Substitutions in a nanobody against a YcnI-like protein

The target is a YcnI-like domain-containing protein from Gluconobacter.

Target sequence: MNRQILLAVAGFASVLGTAHAANVTPVKPIEHHVCMALDAPDDVMMDTHHPISFMSAPDPSATVISDASVVMAIDTVEPKKNGYALAMTYTLQPAWISTKWLKPYSVVHPGVTCTPYVMSNGKLGFDFKHHQH

Starting nanobody, numbered sequentially rather than by an antibody scheme: EVQLVESGGGVVQPGGSLRLSCAASGFAFSKYSMSWVRQAPGKGPEWVSSINVYDGEPLYADSVKGRFTISRDNSKNTLYLQMNSLRPEDTALYYCAKELGPNGGYFDYSSQGTLVTVSS

Modelled complex:
Amino acid sequence: MNRQILLAVAGFASVLGTAHAANVTPVKPIEHHVCMALDAPDDVMMDTHHPISFMSAPDPSATVISDASVVMAIDTVEPKKNGYALAMTYTLQPAWISTKWLKPYSVVHPGVTCTPYVMSNGKLGFDFKHHQH
Amino acid sequence: EVQLVESGGGVVQPGGSLRLSCAASGFAFSKYSMSWVRQAPGKGPEWVSSINVYDGEPLYADSVKGRFTISRDNSKNTLYLQMNSLRPEDTALYYCAKELGPNGGYFDYSSQGTLVTVSS
């Protein structure tokens, strides 16, 4: 992990930060949202029978919208409810996510600044900046 | 430990085809968008293709669109690149990369690369 991580961080992040998928670029930062990472143990992350999910309401019995992503835009204005935070799906729709496995993005990925964006294809994306010194 | 191991490179004549594979381990492969990147001699890295995790949407650089096809098999933790109608300008070291987010372009790990040479 350590050598490949260091090589990937050193070799590629700076060049490809402006070369998103050729036609998809950041357009506008999403206000009142911060990046958070899904940071669960491997057995939880790989469990396809009990995936960590975006929910229609802040309740474990609510309707599942989709599997949660590993990086999320979390609303900073809406209060957490019942251990859930308001997030945003890839199609920019509201969804609730359990806070159990959420951590600030910078804690999980030191030296990387993450900002949620509306992308040129109208979808949720992120701008990551690597700070290598 | 995150590992990405690619294979399938080689020498091929113009108009030929190759299929690259990238075997992944040490992370929840199905949770991450993946990319192919290439680097020609004396040039910087060039993004080639990505497949996002949300709807499996493939995206391609204009230079390869219509000739290359990205795919993945989550049951085998493997990413693929089918390269058809190869041209001399496709000559490069090709490597796969694990993306930090859904949009491509930002990687925390990459493979070491497999050389593709297109020449007569």
């Amino acid at each position: 992990m350590n050598r490949q991580i260091l090589l990937a961080v050193a070799g590629f992040a700076s060049v490809l930060g402006t070369a998103h998928a050729a036609n998809v670029t950041p357009v506008k930062p999403i206000e009142h949202h911060v990046c958070m990472a899904l940071d669960a143990p491997d057995d939880v992350m790989m469990d396809t029978h009990h995936p960590i999910s975006f929910m229609s309401a802040p309740d474990p019995s609510a309707t599942v919208i989709s599997d949660a992503s590993v990086v999320m835009a979390i609303d900073t204005v809406e209060p957490k409810k019942n251990g859930y935070a308001l997030a945003m799906t890839y199609t920019l729709q509201p969804a609730w996510i359990s806070t159990k496995w959420l951590k600030p993005y910078s804690v999980v990925h030191p030296g990387v600044t993450c900002t949620p964006y509306v992308m040129s294809n109208g979808k949720l994306g992120f701008d990551f900046k690597h700070h290598q010194h | 430990e995150v590992q990405l191991v690619e294979s399938g490179g080689g020498v091929v004549q113009p108009g030929g085809s190759l299929r690259l594979s990238c075997a992944a381990s040490g992370f929840a492969f199905s949770k991450y968008s993946m990319s192919w990147v290439r680097q020609a001699p004396g040039k910087g890295p060039e993004w080639v293709s990505s497949i996002n995790v949300y709807d499996g949407e493939p995206l391609y650089a204009d230079s390869v669109k219509g000739r290359f096809t990205i795919s993945r098999d989550n049951s085998k933790n493997t990413l693929y690149l089918q390269m058809n109608s190869l041209r001399p300008e496709d000559t490069a070291l090709y490597y796969c990369a694990k993306e930090l987010g859904p949009n491509g372009g930002y990687f925390d790990y990459s493979s070491q690369g497999t050389l593709v040479t297109v020449s007569s």

Every structure and effect on binding described here is a model's prediction, not a measurement.

Trial 1 makes N103→G + G105→L in the nanobody. N103 hydrogen-bonds to the backbone of target A21, L124 and F126, and G105 makes a backbone hydrogen bond with target G17. Predicted affinity falls. The model cannot place the variant reliably, perhaps because of lost asparagine bonds or crowding by leucine.

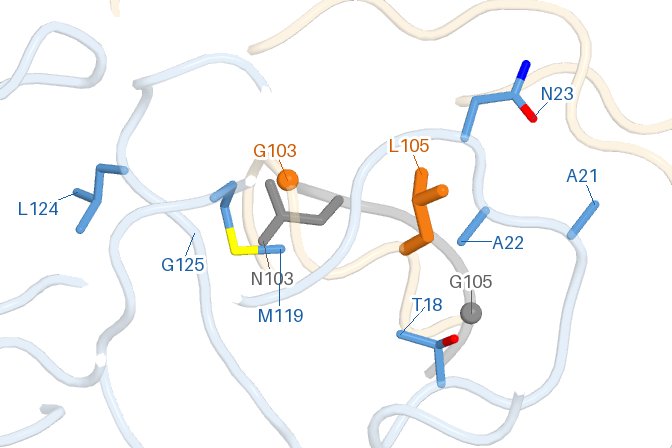
N103→G + G105→L near target A21, M119 and L124, with old side chains gray, new ones orange and target residues blue. In every panel, a dashed line is a polar contact in that particular model; the text goes by what most predictions agree on, which may be fewer bonds.

Trial 2 tries A28→P on the starting design, where alanine rests against target helix residue M45. Predicted affinity is essentially unchanged, and the substitution is not kept. Proline also reaches target M46, but losses elsewhere, including binder Y106's bond to target G17, may offset this.

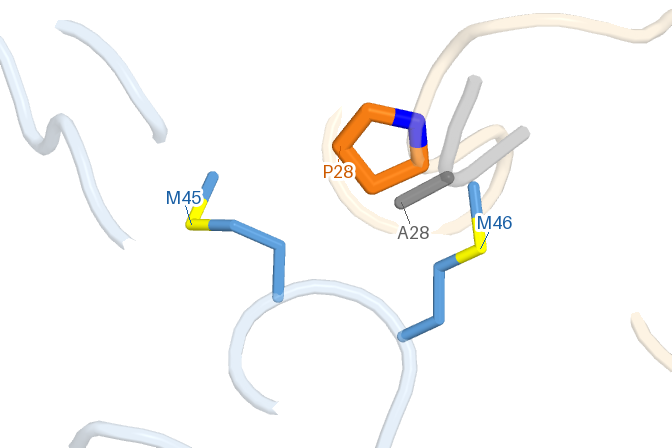
A28→P beside target M45 and M46.

Trial 3 combines Y32→K + L59→H. Y32 lies against target V70, and L59 against target A21 and V24. The variant scores far below the start and has no dependable pose. Both substitutions bring polar groups to nonpolar partners, so either could be responsible.

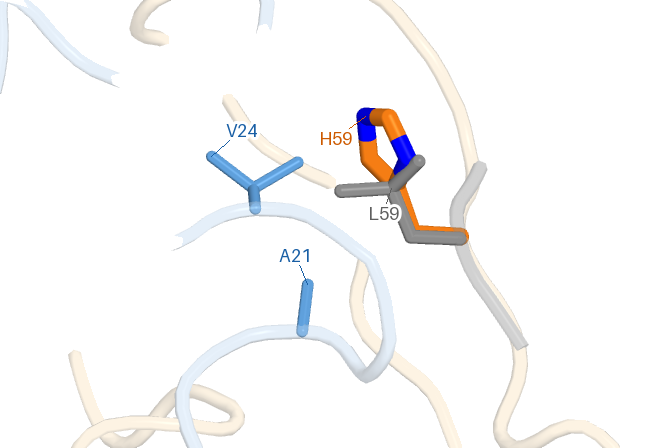
L59→H, laid onto the earlier pose, with target A21 and V24.

Trial 4 makes N103→G alone, removing the side chain that lies by target M119 and G125. Predicted affinity decreases, and the placement is uncertain. This substitution is therefore costly even without G105→L, possibly because glycine loosens the loop and lacks an amide side chain to bond with the target's backbone.

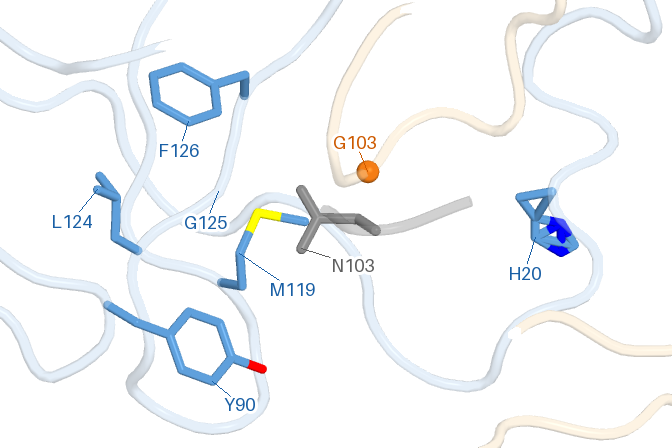
N103→G near target M119, L124, G125 and F126.

Trial 5 tests G105→I + Y106→K. Both old residues hydrogen-bond to target G17, and Y106 also bonds to and lies along target strand residues D127 and F128. The variant is less likely to bind, by the model, and no clear pose emerges. Lysine probably cannot replace the ring's broad contact, though isoleucine may also strain the loop.

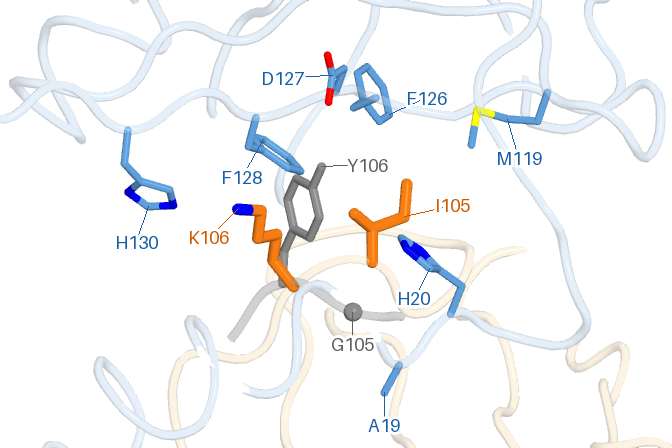
G105→I + Y106→K near target H20, D127 and F128.

Trial 6 makes K31→S. The lysine hydrogen-bonds to the backbone of target A68 and leans on target V70. Predicted affinity falls sharply, leaving no reliable pose. Serine is probably too short to supply either the bond or lysine's hydrocarbon contact.

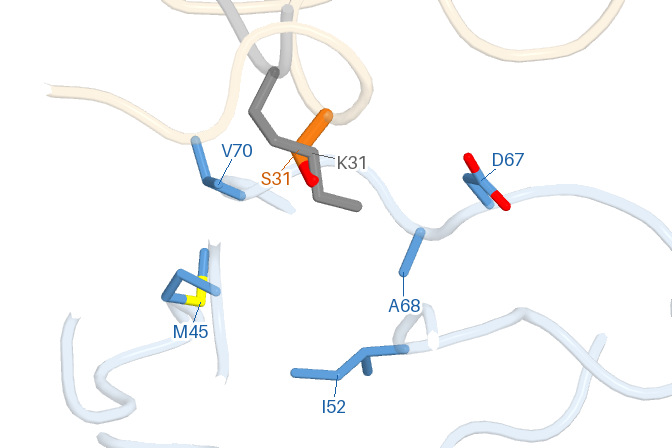
K31→S with target M45, A68 and V70.

Trial 7 pairs A28→V + Y54→R. A28 touches target M45, while Y54 hydrogen-bonds to target S69 and meets target Y90. The pair is expected to reduce affinity greatly, so the start remains the best design so far. The model finds no convincing placement. Lost aromatic contact is a plausible cause, although valine is not tested separately.

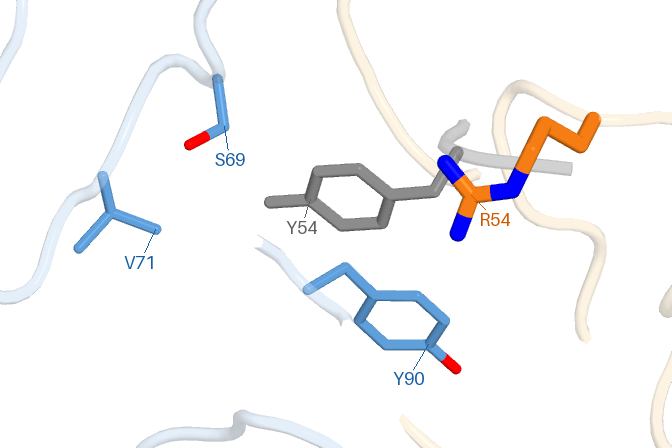
Y54→R, laid onto the earlier pose, with target S69 and Y90.

Trial 8 introduces G26→F + F107→V. G26 has no consistent partner, and F107 touches target L16. Predicted affinity rises, making this the best design so far. In a shifted pose, F26 grazes target M46, V107 has no lasting contact, and binder Y106 loses its bond to target G17. These contacts do not explain the gain.

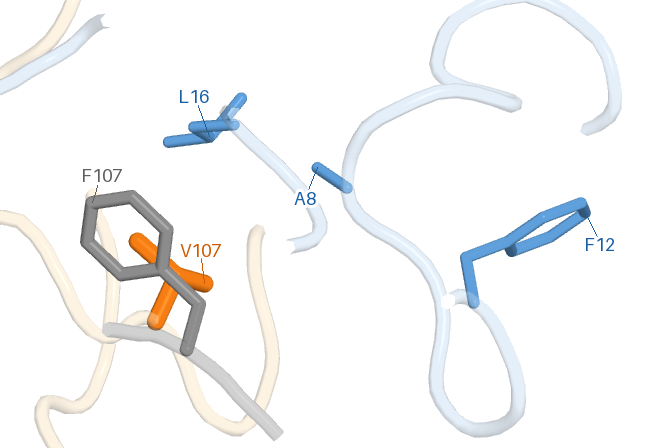
F107→V near target A8, F12 and L16.

Trial 9 applies F26→T + Y54→R to that design, replacing one ring that brushes target M46 and another that meets target S69 and Y90. The variant scores far below the best design so far and cannot be placed with confidence. Sharing Y54→R with trial 7, it casts suspicion on arginine without isolating it.

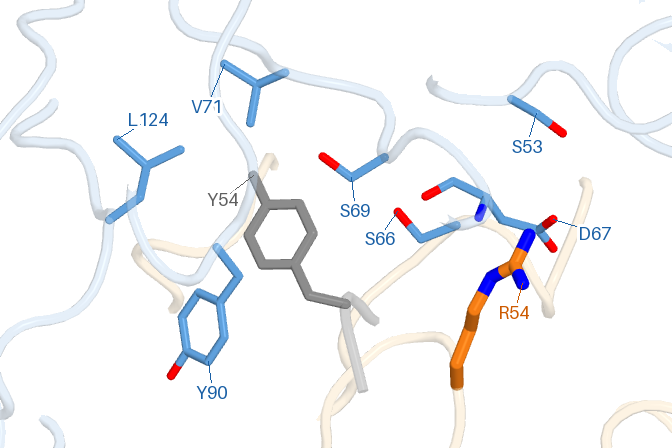
Y54→R, laid onto the earlier pose, among target S69, V71 and Y90.

Trial 10 makes A28→E + L59→V. A28 now touches target M45 and M46, and L59 touches target V24. Predicted affinity decreases steeply, with no trustworthy pose. Glutamate may suit neither the methionines nor nearby target D42, and the shorter valine may fall short of its partner.

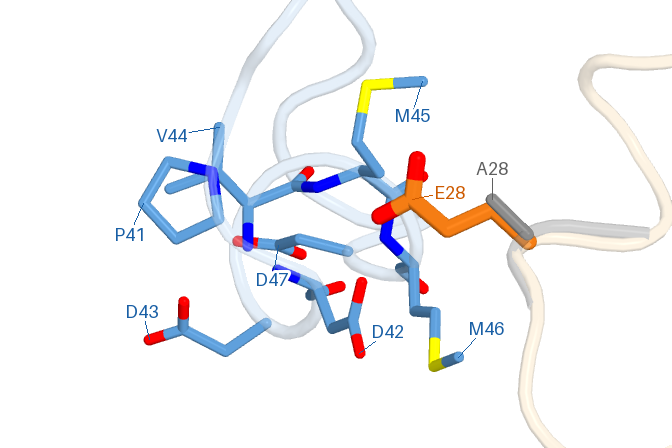
A28→E, laid onto the earlier pose, with target D42, M45 and M46.

Trial 11 combines A28→P + N103→G. A28 sits against the same methionines, while N103 now only skims target M119, L124 and G125. The pair is expected to reduce affinity. Proline keeps both methionine contacts, but the pose moves and binder Y106 trades its hydrogen bond with target D127 for one with target H130. Trials 2 and 4 suggest glycine is the likelier cause.

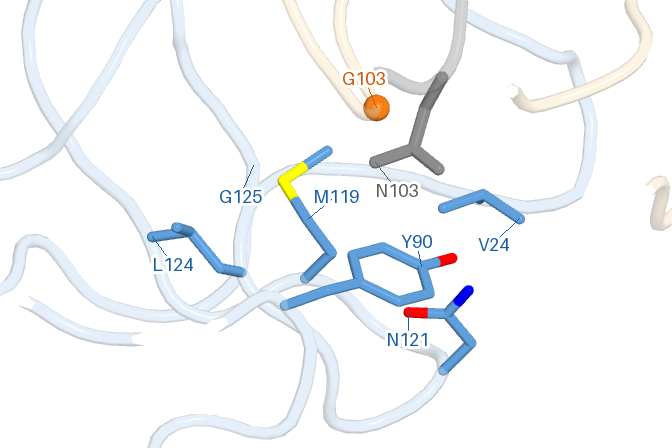
N103→G near target M119, L124 and G125.

Trial 12 tests Y54→V + N103→W. Y54 engages target S69 and Y90, and N103 lightly touches the target around L124. By the model, the variant is far less likely to bind, and its position is unresolved. Valine lacks tyrosine's ring and hydroxyl, while tryptophan may be too bulky.

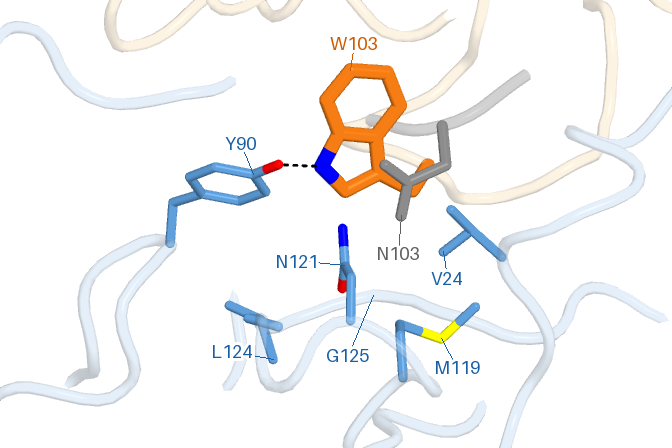
N103→W among target V24, Y90, M119 and L124.

Trial 13 makes Y54→T + D108→R. Y54 has the same partners, whereas D108 has no regular target contact. Predicted affinity falls a long way, and the model settles on no pose. Threonine has a hydroxyl but probably lacks tyrosine's reach, and the charge reversal at 108 could also disturb the binder's loop.

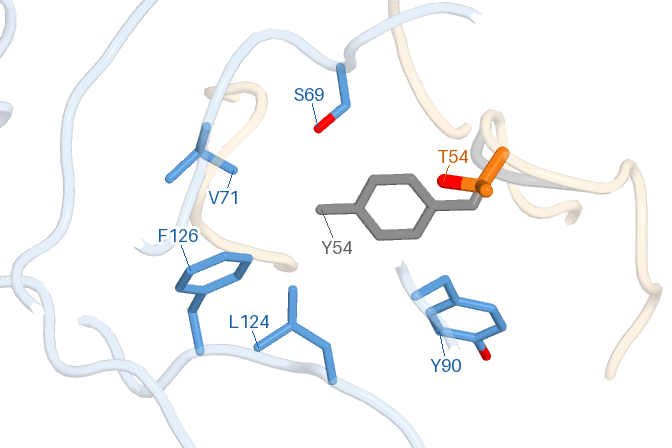
Y54→T, laid onto the earlier pose, with target S69, V71 and Y90.

Trial 14 tries A28→L, still on the design from trial 8, where alanine contacts target M45 and M46. Predicted affinity increases, and leucine is carried forward. It keeps both methionines and reaches target D42, while the pose adjusts and binder K31 meets target M46. A larger nonpolar side chain seems to cover this helix more fully.

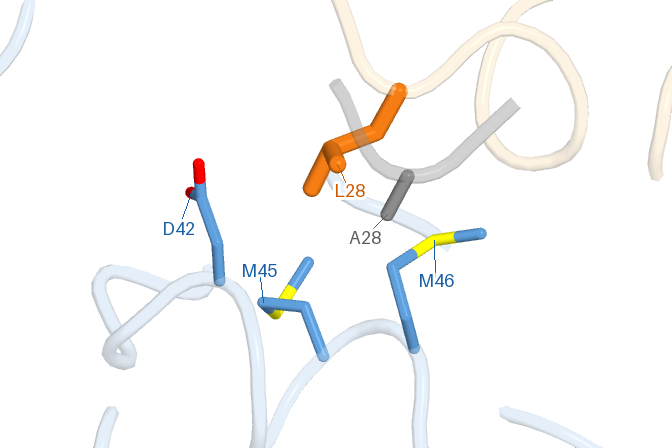
A28→L beside target D42, M45 and M46.

Trial 15 pairs Y32→I + L59→F, whose old side chains rest on target V70 and V24, respectively. The variant scores far below the best design so far and lacks a credible pose. Both replacements are nonpolar, unlike those in trial 3, so shape probably matters at one or both positions.

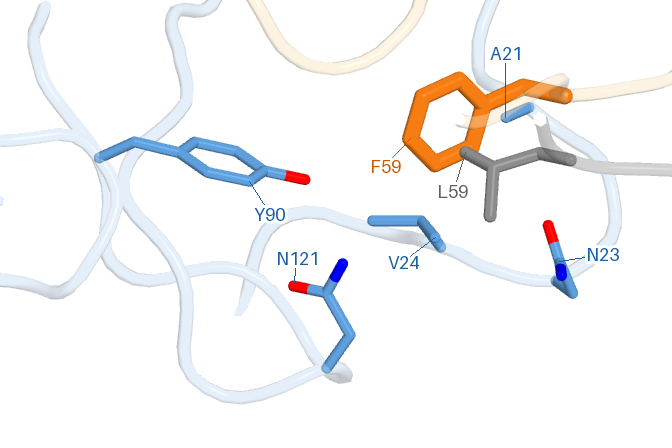
L59→F near target A21, N23 and V24.

Trial 16 makes N103→V + V107→Y. N103 now lies against target V24 and M119, and V107 has no stable partner. The pair is expected to enhance affinity and is kept. V103 brushes target A21 and V24, and Y107 brushes target A13 and S14. As the pose shifts, binder P102 gains contact with target Y90, while Y54 loses its bond to target S69, and binder P45 and L59 leave target V15 and V24. Better loop packing may contribute, but neither substitution can be credited alone.

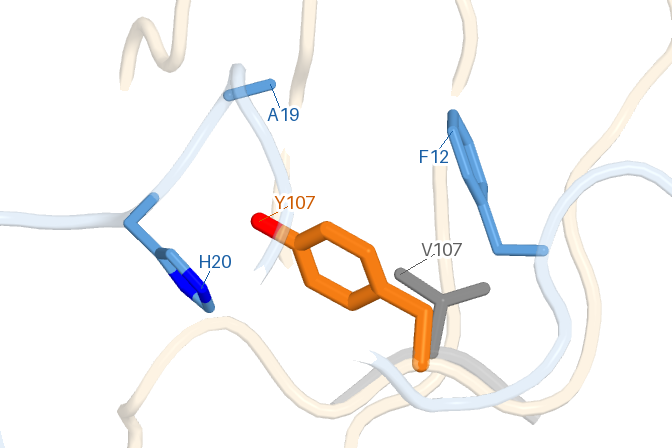
V107→Y near target F12, A19 and H20.

The best design overall comes from trial 16 and scores far above the start, with a confidently predicted interface. It carries G26→F + A28→L + N103→V + F107→Y.

Final sequence: EVQLVESGGGVVQPGGSLRLSCAASFFLFSKYSMSWVRQAPGKGPEWVSSINVYDGEPLYADSVKGRFTISRDNSKNTLYLQMNSLRPEDTALYYCAKELGPVGGYYDYSSQGTLVTVSS

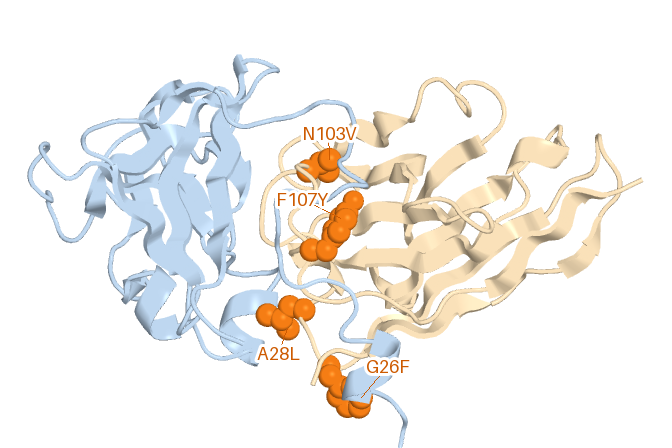
The final complex, with the target pale blue, the binder pale orange and side chains that differ from the start as orange spheres.

The predictions favor a binder that covers the target's D42, M45 and M46 helix with a sizeable nonpolar residue, leucine at 28. They also favor lysine over serine at 31, which in the final pose bonds to the backbone of target M45. Both preferences rest on single substitutions.

Aromatic residues carry much of the remaining modelled interface: binder Y32 on target V70, W47 on target H20 to A22, Y54 on target S69 and Y90, and Y106 on target D127 and F128. Binder L100 and P102 add nonpolar contact with target F128 and F126, and binder N52 hydrogen-bonds to target Y90. Binder F26, V103 and Y107 are favored only as members of pairs.

The predictions argue against glycine at 103. With less certainty, since these changes come in pairs, they also argue against glutamate at 28, bulky residues at 105, and replacing the binder's Y32, Y54, L59 or Y106.